A surface that mixes greasy side chains with charged ones poses a chemical problem: a binder has to cover the first kind without stranding the second away from water. This site on a Roadblock/LAMTOR2 domain-containing protein from Demequina is such a surface, with aromatic and aliphatic residues set among arginines and lysines.

The target sequence: MAYAEILAVFTPVMDQRVLAAVMAMGGCKGRVILTSGGSLGVLDDTSDEMAARVGQVVSNFVKEMPVVVLDRRDGQISAVQWMQGVRGQSLPPGLALDSAPGVVLTLLSGGQEFDEVAGLHEDKVADARMSKWQAFRSLRAIAKDARGRMASGPAEDGSQQG

The starting design, a 79-residue minibinder: MTLEQFNNMLFDISKGMIPEQVELLAEMAEKKKSPNREEYVQMAKDAKEYLEKVEATGSKKLLSELFDRLEKLREKLNQ

Co-folded model of the target and the binder:
């Protein structure tokens, strides 16, 4: 029986630092892990108020990609789609999880704890417990790295860092 | 997602964050107890003008220059 509450946000952005910076901008503290299908942010605060805040914040910044807020509360999983700061429809958990990366399924089912998964993949974890200014600077650094990669390699299409 | 698409997403996210940061620094400048307060207020006003240019042009170069201006203002306000 899983008694622990989980609040998470998922978006198919393939750089965990980006979601971590966005979460930090909204005061949505936690950690982010990069999965095969995108970034999964796990929130320290699992309240309904934080669920609404993280959905609003992330979907307002990440407008080109789907944003799904996932929670496990009293043994029940819910999934809510957010678009451009507006709460969308709840998704049936089976449908929302059908194509989810295995890490998402494992964490929501209680098969592994976040610390356990993060310990196995430390290079894929980013901390969202930074200041808003640190988040802002982080995005600038990420953008400089991306521009450097574009300038050095025109044949970089299809890289793992997409 | 291509590297170009990723770069464009980063630009859009960064541009979305900037208005809040400009307003925050402008408020800090107005409240700063310093003989240099008027300089800091002017720097914040200049940053707001730069933001308008970034929004009007979509220029990544101007966005980078705006980042530099905001970093400089923040450093001065934290002295």
């Amino acid at each position: 029986m899983a008694y622990a509450e989980i609040l998470a946000v998922f978006t198919p952005v393939m750089d965990q630092r980006v979601l971590a910076a966005v979460m930090a901008m909204g005061g949505c503290k936690g950690r982010v892990i990069l999965t095969s299908g995108g970034s999964l942010g796990v929130l320290d605060d699992t309240s309904d108020e934080m669920a609404a805040r993280v959905g609003q914040v992330v979907s307002n910044f990440v407008k080109e990609m789907p944003v799904v807020v996932l929670d496990r509360r009293d043994g029940q999983i819910s999934a809510v789609q957010w678009m451009q700061g507006v709460r969308g429809q709840s998704l049936p958990p089976g449908l929302a999880l059908d194509s989810a990366p295995g890490v998402v399924l494992t964490l929501l089912s209680g098969g592994q704890e976040f610390d356990e998964v993060a310990g196995l993949h430390e290079d894929k974890v980013a901390d969202a417990r930074m200041s808003k200014w640190q988040a802002f600077r982080s995005l600038r650094a990420i953008a400089k790295d991306a521009r450097g990669r574009m300038a050095s390699g025109p044949a970089e299409d299809g890289s793992q860092q997409g | 997602m291509t590297l170009e698409q990723f770069n464009n997403m980063l630009f859009d996210i960064s541009k979305g964050m900037i208005p809040e940061q400009v307003e925050l620094l402008a408020e800090m400048a107005e409240k700063k107890k310093s003989p240099n307060r008027e300089e800091y207020v002017q720097m914040a006003k200049d940053a707001k003008e730069y933001l308008e240019k970034v929004e009007a042009t979509g220029s990544k170069k101007l966005l980078s220059e705006l980042f530099d201006r905001l970093e400089k203002l923040r450093e001065k306000l934290n002295q």

Nothing here is measured in a lab; the structures are predicted, and each effect is judged by computation. Every candidate is built on and compared with the baseline, the best design so far. All mutations are in the binder.

## Methionine 17 to leucine

Met17, in the binder's first helix, rests against the target's Val22, Met25, Phe61 and Leu139. The mutation to leucine is computed to be unfavorable. Leu17 keeps only Met25 from that group and picks up the target's Phe136. Leucine is hydrophobic too, so its shorter reach is the likely problem.

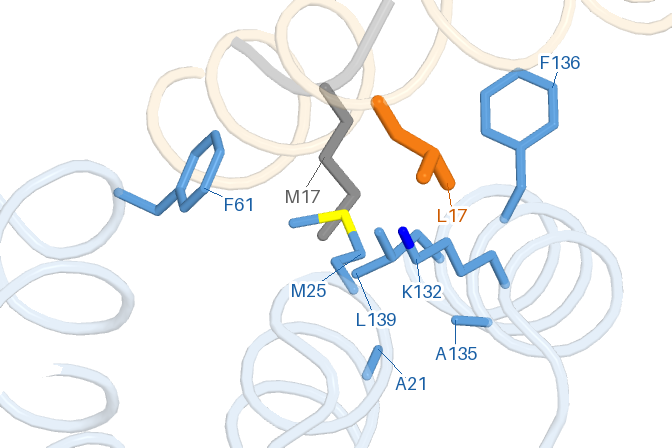
Methionine 17 to leucine, with the old side chain in gray, the new one in orange and target residues, including Met25, Phe61 and Phe136, in blue. Dashes in these pictures mark polar contacts in a single prediction; the text goes by what most predictions agree on, which may be fewer bonds.

## Serine 64 to tyrosine

In the third helix, Ser64 only grazes the target's Arg140. A tyrosine here is expected to reduce affinity. The ring reaches the target's Ala143 and Arg147, but binder Leu3 loses target Ala146, suggesting that the added bulk disturbs nearby packing.

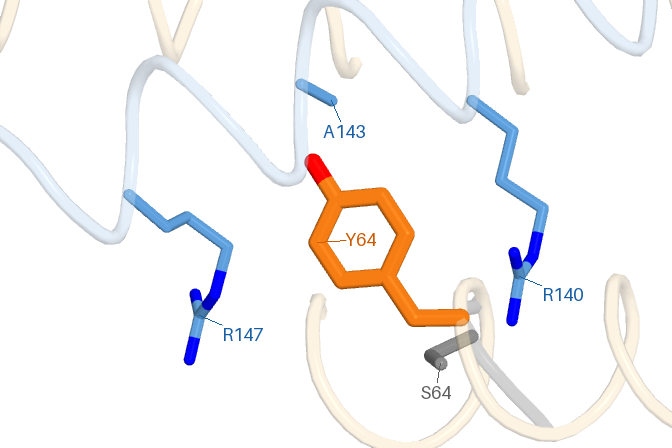
Serine 64 to tyrosine, beside target Arg140, Ala143 and Arg147.

## Glutamate 4 to histidine, asparagine 7 to glutamine

Glu4 and Asn7 both lie against the target's Met150. The double mutation is predicted to be tolerated, with no real gain, so the baseline stays. His4 hardly reaches Met150, while Gln7 hydrogen-bonds to the backbone of target Ala143 and touches Ala146. Gains and losses may simply cancel.

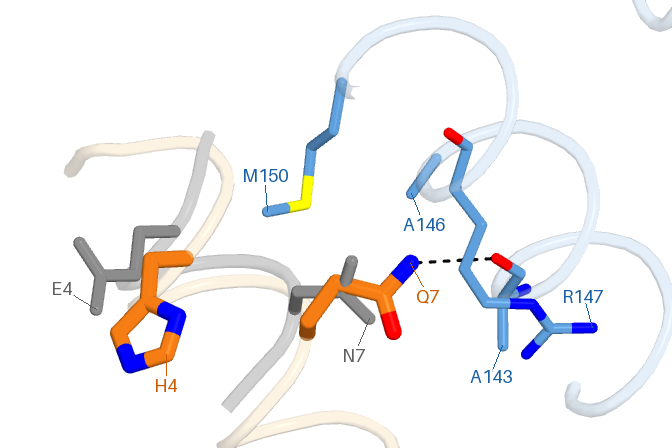
Glutamate 4 to histidine and asparagine 7 to glutamine, near target Ala143, Ala146 and Met150.

## Methionine 1 to histidine, glutamate 71 to asparagine

Met1, at the binder's tip, touches target Met65. Glu71, in the third helix, leans on target Trp133 and forms a salt bridge with Arg137. Changing both is predicted to be severely damaging. The binder can no longer be placed reliably. Losing the salt bridge is a plausible cause, though neither mutation is tested alone.

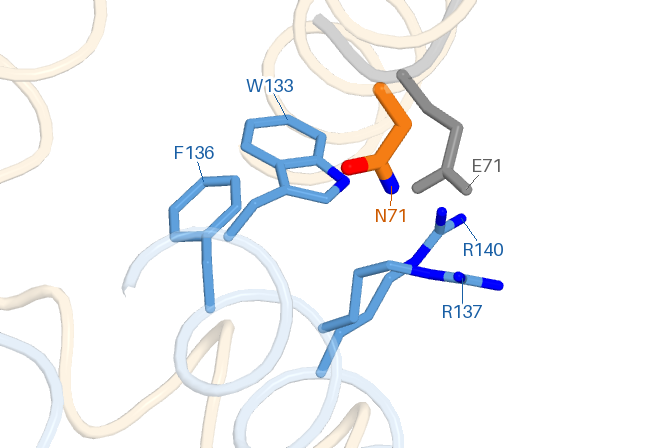
Glutamate 71 to asparagine, overlaid on the earlier pose, with target Trp133 and Arg137.

## Glutamate 20 to lysine, aspartate 68 to methionine

Both acids make salt bridges, Glu20 with the target's Lys132 and Asp68 with its Arg140. This candidate is computed to be highly unfavorable, and its pose is too uncertain to read. Reversing one charge and removing another probably makes the binder a poor match for this basic stretch of the target.

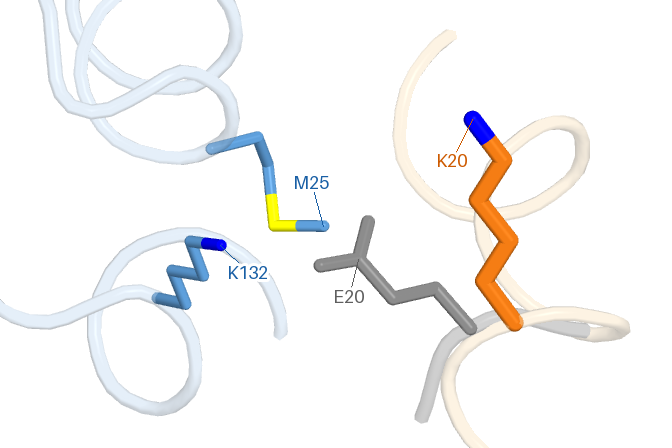
Glutamate 20 to lysine, overlaid on the earlier pose, with target Met25 and Lys132.

## Methionine 1 to leucine, serine 14 to methionine

Met1 contacts target Met65, while Ser14, in the first helix, just brushes target Phe136 and Leu139. Together the mutations are expected to reduce affinity sharply. Leu1 keeps its partner and Met14 presses on target Phe136 and Arg140, but the binder shifts and its Leu3 leaves target Ala146 and Arg149. Crowding at position 14 may be responsible, although the two effects cannot be separated.

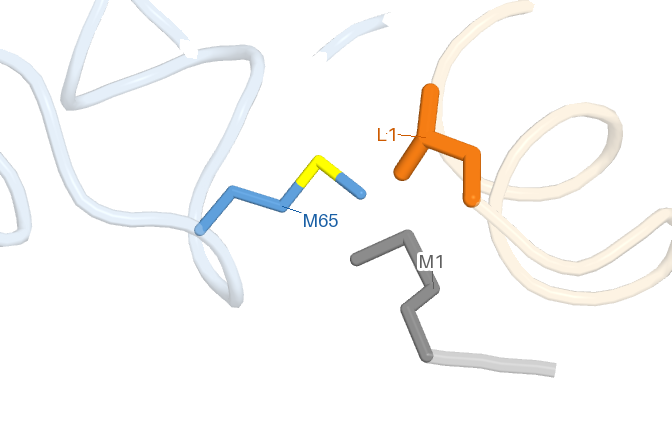
Methionine 1 to leucine beside target Met65, with the old binder overlaid on the new pose.

## Glutamine 21 to asparagine, phenylalanine 67 to valine

Gln21 lies against the target's Trp133 and Phe136, and Phe67 against its Phe136 and Arg140. Shortening both is predicted to be damaging. Asn21 retains only Trp133, while Val67 keeps its partners and adds Trp133 in a shifted pose. The smaller pair probably fills the space around these target rings less well.

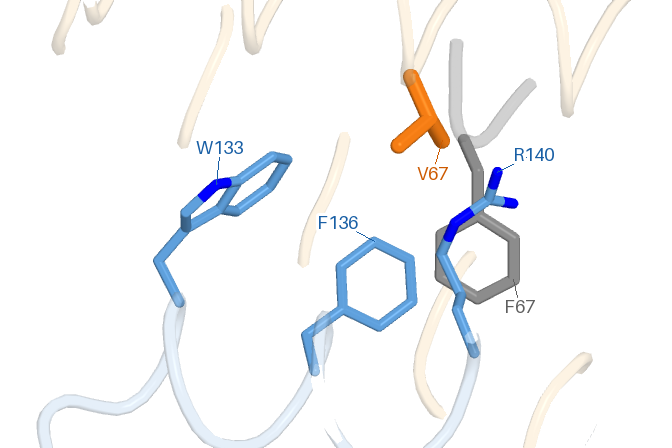
Phenylalanine 67 to valine, with target Trp133, Phe136 and Arg140.

## Leucine 10 to tyrosine, phenylalanine 67 to methionine

Leu10 sits among the target's Val18, Ile142 and Ala143, while Phe67 covers its Phe136 and Arg140. The combination is computed to be strongly unfavorable. No dependable pose emerges. A large ring with a hydroxyl may fit badly in leucine's nonpolar niche, but losing the ring at position 67 could also contribute.

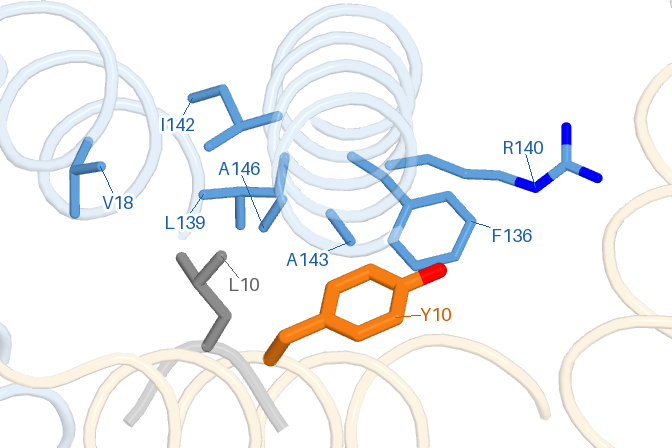
Leucine 10 to tyrosine, among target residues including Val18, Ile142 and Ala143.

## Phenylalanine 6 to tryptophan, arginine 74 to valine

Phe6 nestles against target Asp15, Val18, Ile142 and Ala146, and Arg74 lies on target Trp133. These mutations are expected to reduce affinity. Val74 still touches Trp133, but Trp6 gives up Ile142 and Ala146 and gains target Val13. The larger ring may not fit where phenylalanine does, though the valine could share the blame.

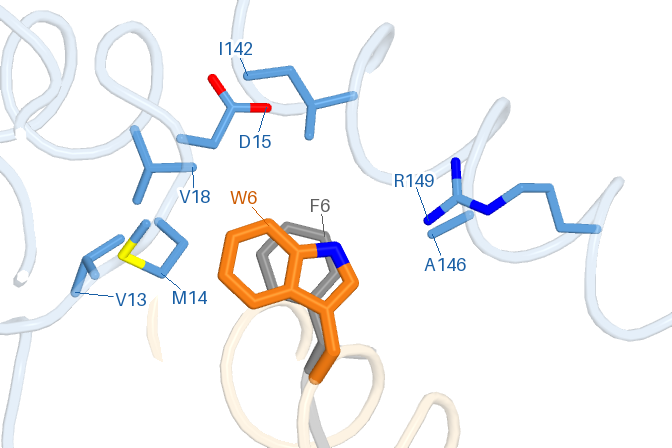
Phenylalanine 6 to tryptophan, with target Val13, Asp15, Val18 and Ile142.

## Phenylalanine 6 to valine

This candidate changes only Phe6, whose ring spans the gap from target Val18 to Ile142 and Ala146. The prediction is that valine is damaging. Val6 touches only target Ala143, and the binder moves, losing contacts at its Met1 and Asn7. Valine seems too small to bridge these parts of the target.

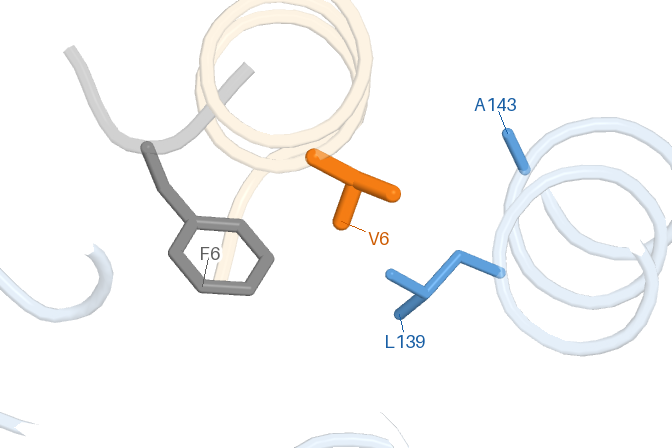
Phenylalanine 6 to valine near target Leu139 and Ala143, with the old binder overlaid on the new pose.

## Asparagine 7 to glutamate

Asn7, early in the first helix, rests on target Met150. Glutamate is expected to enhance affinity, and this candidate becomes the baseline. Glu7 forms a salt bridge with target Arg147. Charge is the likely reason, since the similarly sized but neutral glutamine brings no gain alongside His4.

The binder also settles into a new pose, which changes many residues' partners. Its Leu3 trades target Ala146 and Arg149 for Arg147, Gln5 meets target Glu64, Phe6 gains target Leu139, and Met1 leaves target Met65.

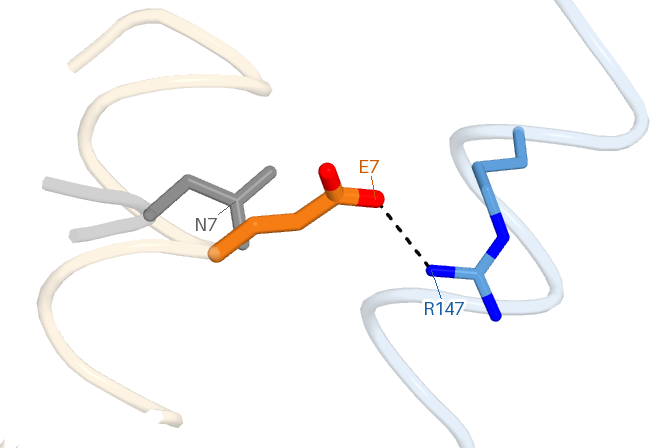
Asparagine 7 to glutamate beside target Arg147, with the old binder overlaid on the new pose.

## Serine 14 to aspartate

In the new baseline, Ser14 sits against target Phe136. Aspartate is computed to be very unfavorable. Asp14 keeps that contact and even forms a salt bridge with target Arg140, but binder Leu10 loses Phe136 and binder Met17 loses target Trp133. Holding a charge against a nonpolar ring probably costs more than the bridge repays.

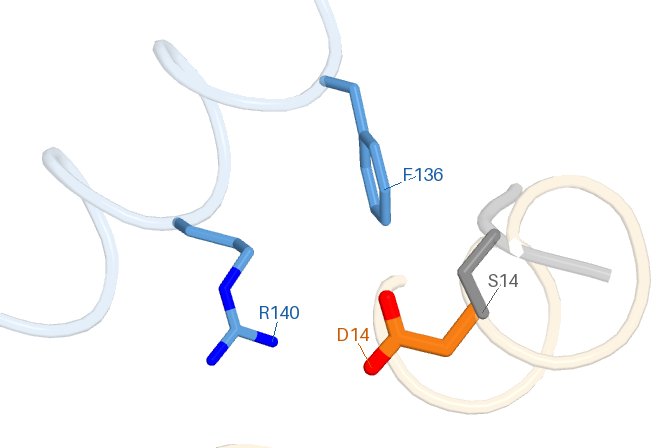
Serine 14 to aspartate, with target Phe136 and Arg140.

## Isoleucine 13 to tryptophan

Ile13 fits among the target's Met25, Phe61 and Phe136. Tryptophan is predicted to do major damage. It exchanges Phe136 for target Val57, while binder Met17 loses Met25 and the salt bridge from binder Glu20 to target Lys132 breaks. The bulky ring appears to push its neighbors off their partners.

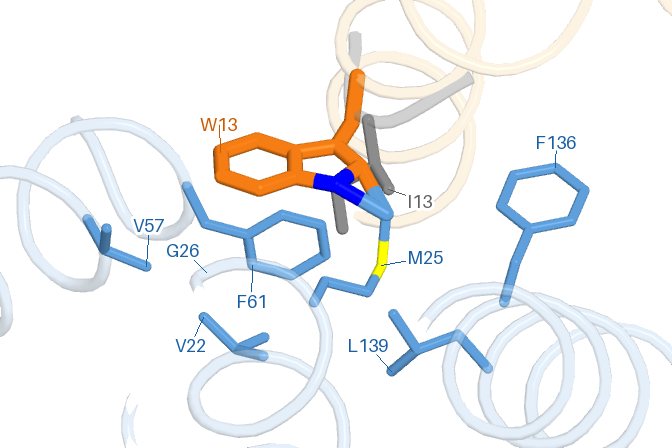
Isoleucine 13 to tryptophan, with target Met25, Val57, Phe61 and Phe136.

## Leucine 10 to histidine

Leu10 now contacts target Phe136, Leu139 and Arg140. A steep reduction in affinity is expected with histidine, and the binder's placement becomes uncertain. Like the earlier candidate containing Tyr10, this suggests that a polar ring is unwelcome in these largely hydrophobic surroundings.

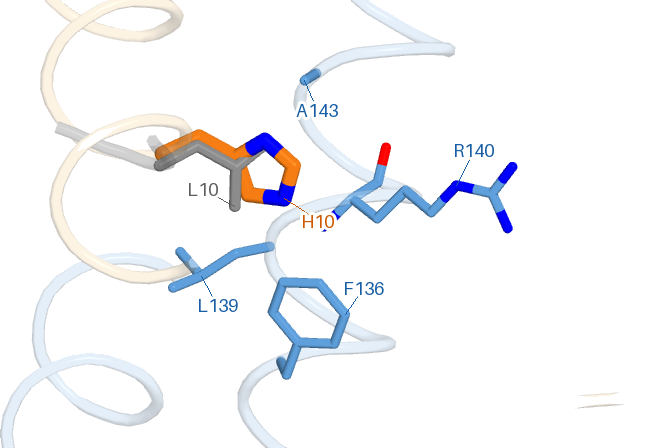
Leucine 10 to histidine, with target Phe136, Leu139 and Arg140.

## Glutamine 5 to phenylalanine

Gln5 lies against Glu64, in a target loop. Phenylalanine here is computed to be highly unfavorable. Phe5 keeps Glu64 and adds target Val62, while binder Asp12 loses target Phe61. These modest changes do not explain so large an effect.

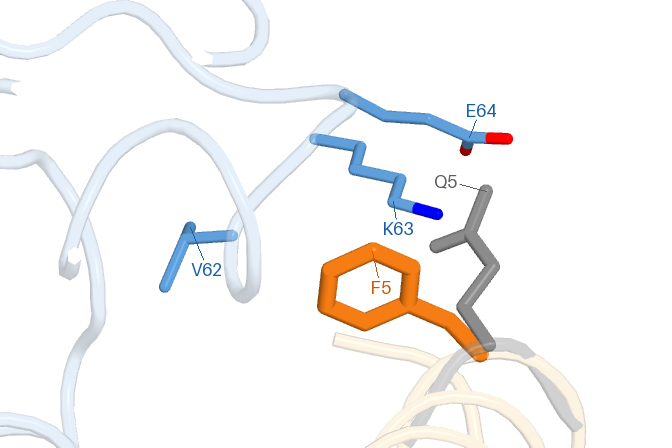
Glutamine 5 to phenylalanine, beside target Val62, Lys63 and Glu64.

## Leucine 3 to glutamate

Leu3 touches the target's Arg147 and Met150. The mutation is predicted to be roughly neutral and is not carried forward. Glu3 keeps Met150 and makes a salt bridge with target Arg149, but the pose shifts and binder Phe6 loses target Leu139 and Ala143. The new bridge may just offset the lost packing.

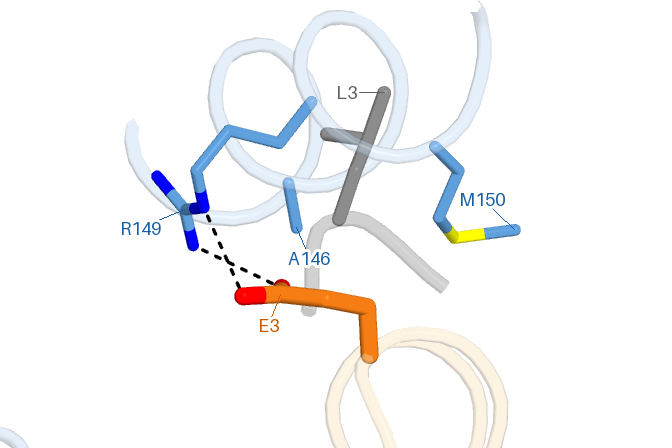
Leucine 3 to glutamate near target Arg149 and Met150, with the old binder overlaid on the new pose.

## Serine 14 to glycine, lysine 72 to valine

Ser14 rests on target Phe136, whereas Lys72, in the third helix, has no lasting contact with the target. The pair is predicted to be advantageous, and both join Glu7 in the baseline. Gly14 only skims Phe136, Val72 also lacks a steady partner, and binder Leu3 loses target Met150. The contacts offer no clear explanation. Glycine might leave more room for Phe136, but neither mutation can be credited alone.

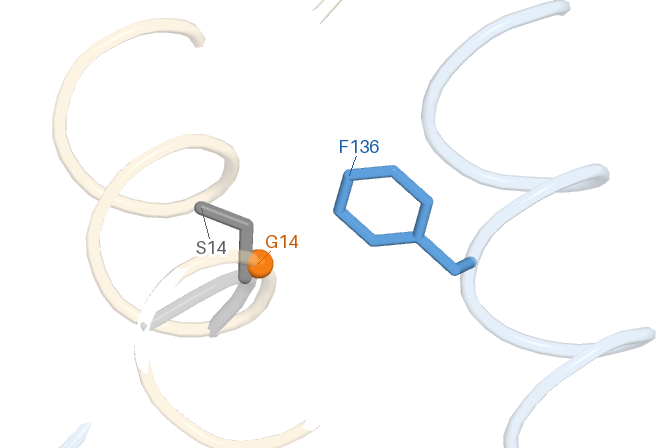
Serine 14 to glycine, next to target Phe136.

## Methionine 17 to phenylalanine

Met17 is now surrounded by the target's Met25, Lys132, Trp133 and Phe136. Phenylalanine is computed to be favorable and is kept. Phe17 has the same partners, while binder Leu3 regains target Met150 and binder Glu71 loses a hydrogen bond to Trp133. A broad, rigid ring probably fills this partly aromatic pocket better, which is consistent with the shorter leucine faring poorly in the earlier pose.

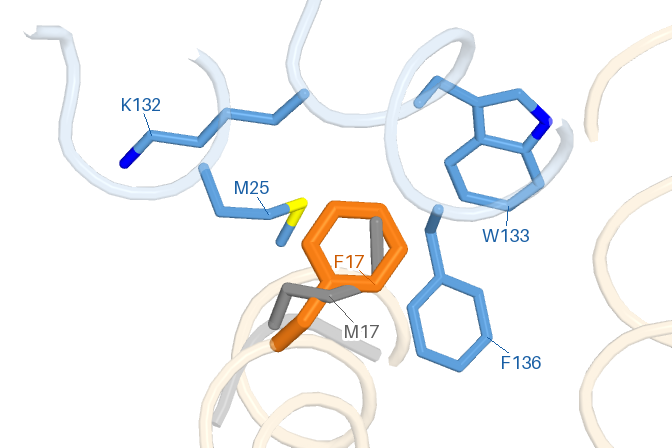
Methionine 17 to phenylalanine, with target Met25, Lys132, Trp133 and Phe136.

## What the predictions favor

The best design carries asparagine 7 to glutamate, serine 14 to glycine, methionine 17 to phenylalanine and lysine 72 to valine. It is computed to be far more favorable than the start, with a confidently predicted interface.

Its sequence: MTLEQFENMLFDIGKGFIPEQVELLAEMAEKKKSPNREEYVQMAKDAKEYLEKVEATGSKKLLSELFDRLEVLREKLNQ

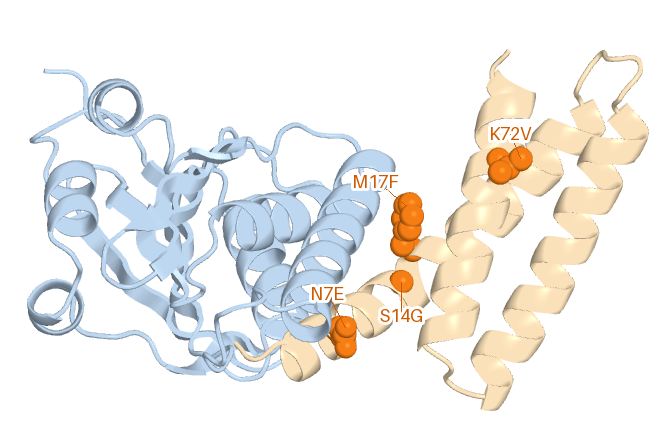
The final complex, with the target in pale blue, the binder in pale orange and side chains that differ from the start as orange spheres.

The predictions favor a first helix with a carefully sized hydrophobic face. Binder Phe6 sits against target Val18, Leu139 and Ile142, and binder Met9 against target Val22 and Phe61. The binder's Leu10, Ile13 and Phe17 gather around target Phe136, with a small, uncharged residue at position 14. From the third helix, Phe67 and Leu70 cover target Trp133.

Around that core, they favor acids facing the target's arginines: binder Glu7 with Arg147, Asp68 with Arg140 and Glu71 with Arg137. The evidence is cleanest for Glu7, since the other two are changed only in double mutations.

They argue against shrinking positions 6 or 17, putting a polar ring at 10, or adding large aromatics at 5, 13 or 64. An extra salt bridge is no guarantee either, as positions 3 and 14 show. In these models, a new charge pair helps when the hydrophobic core stays well packed.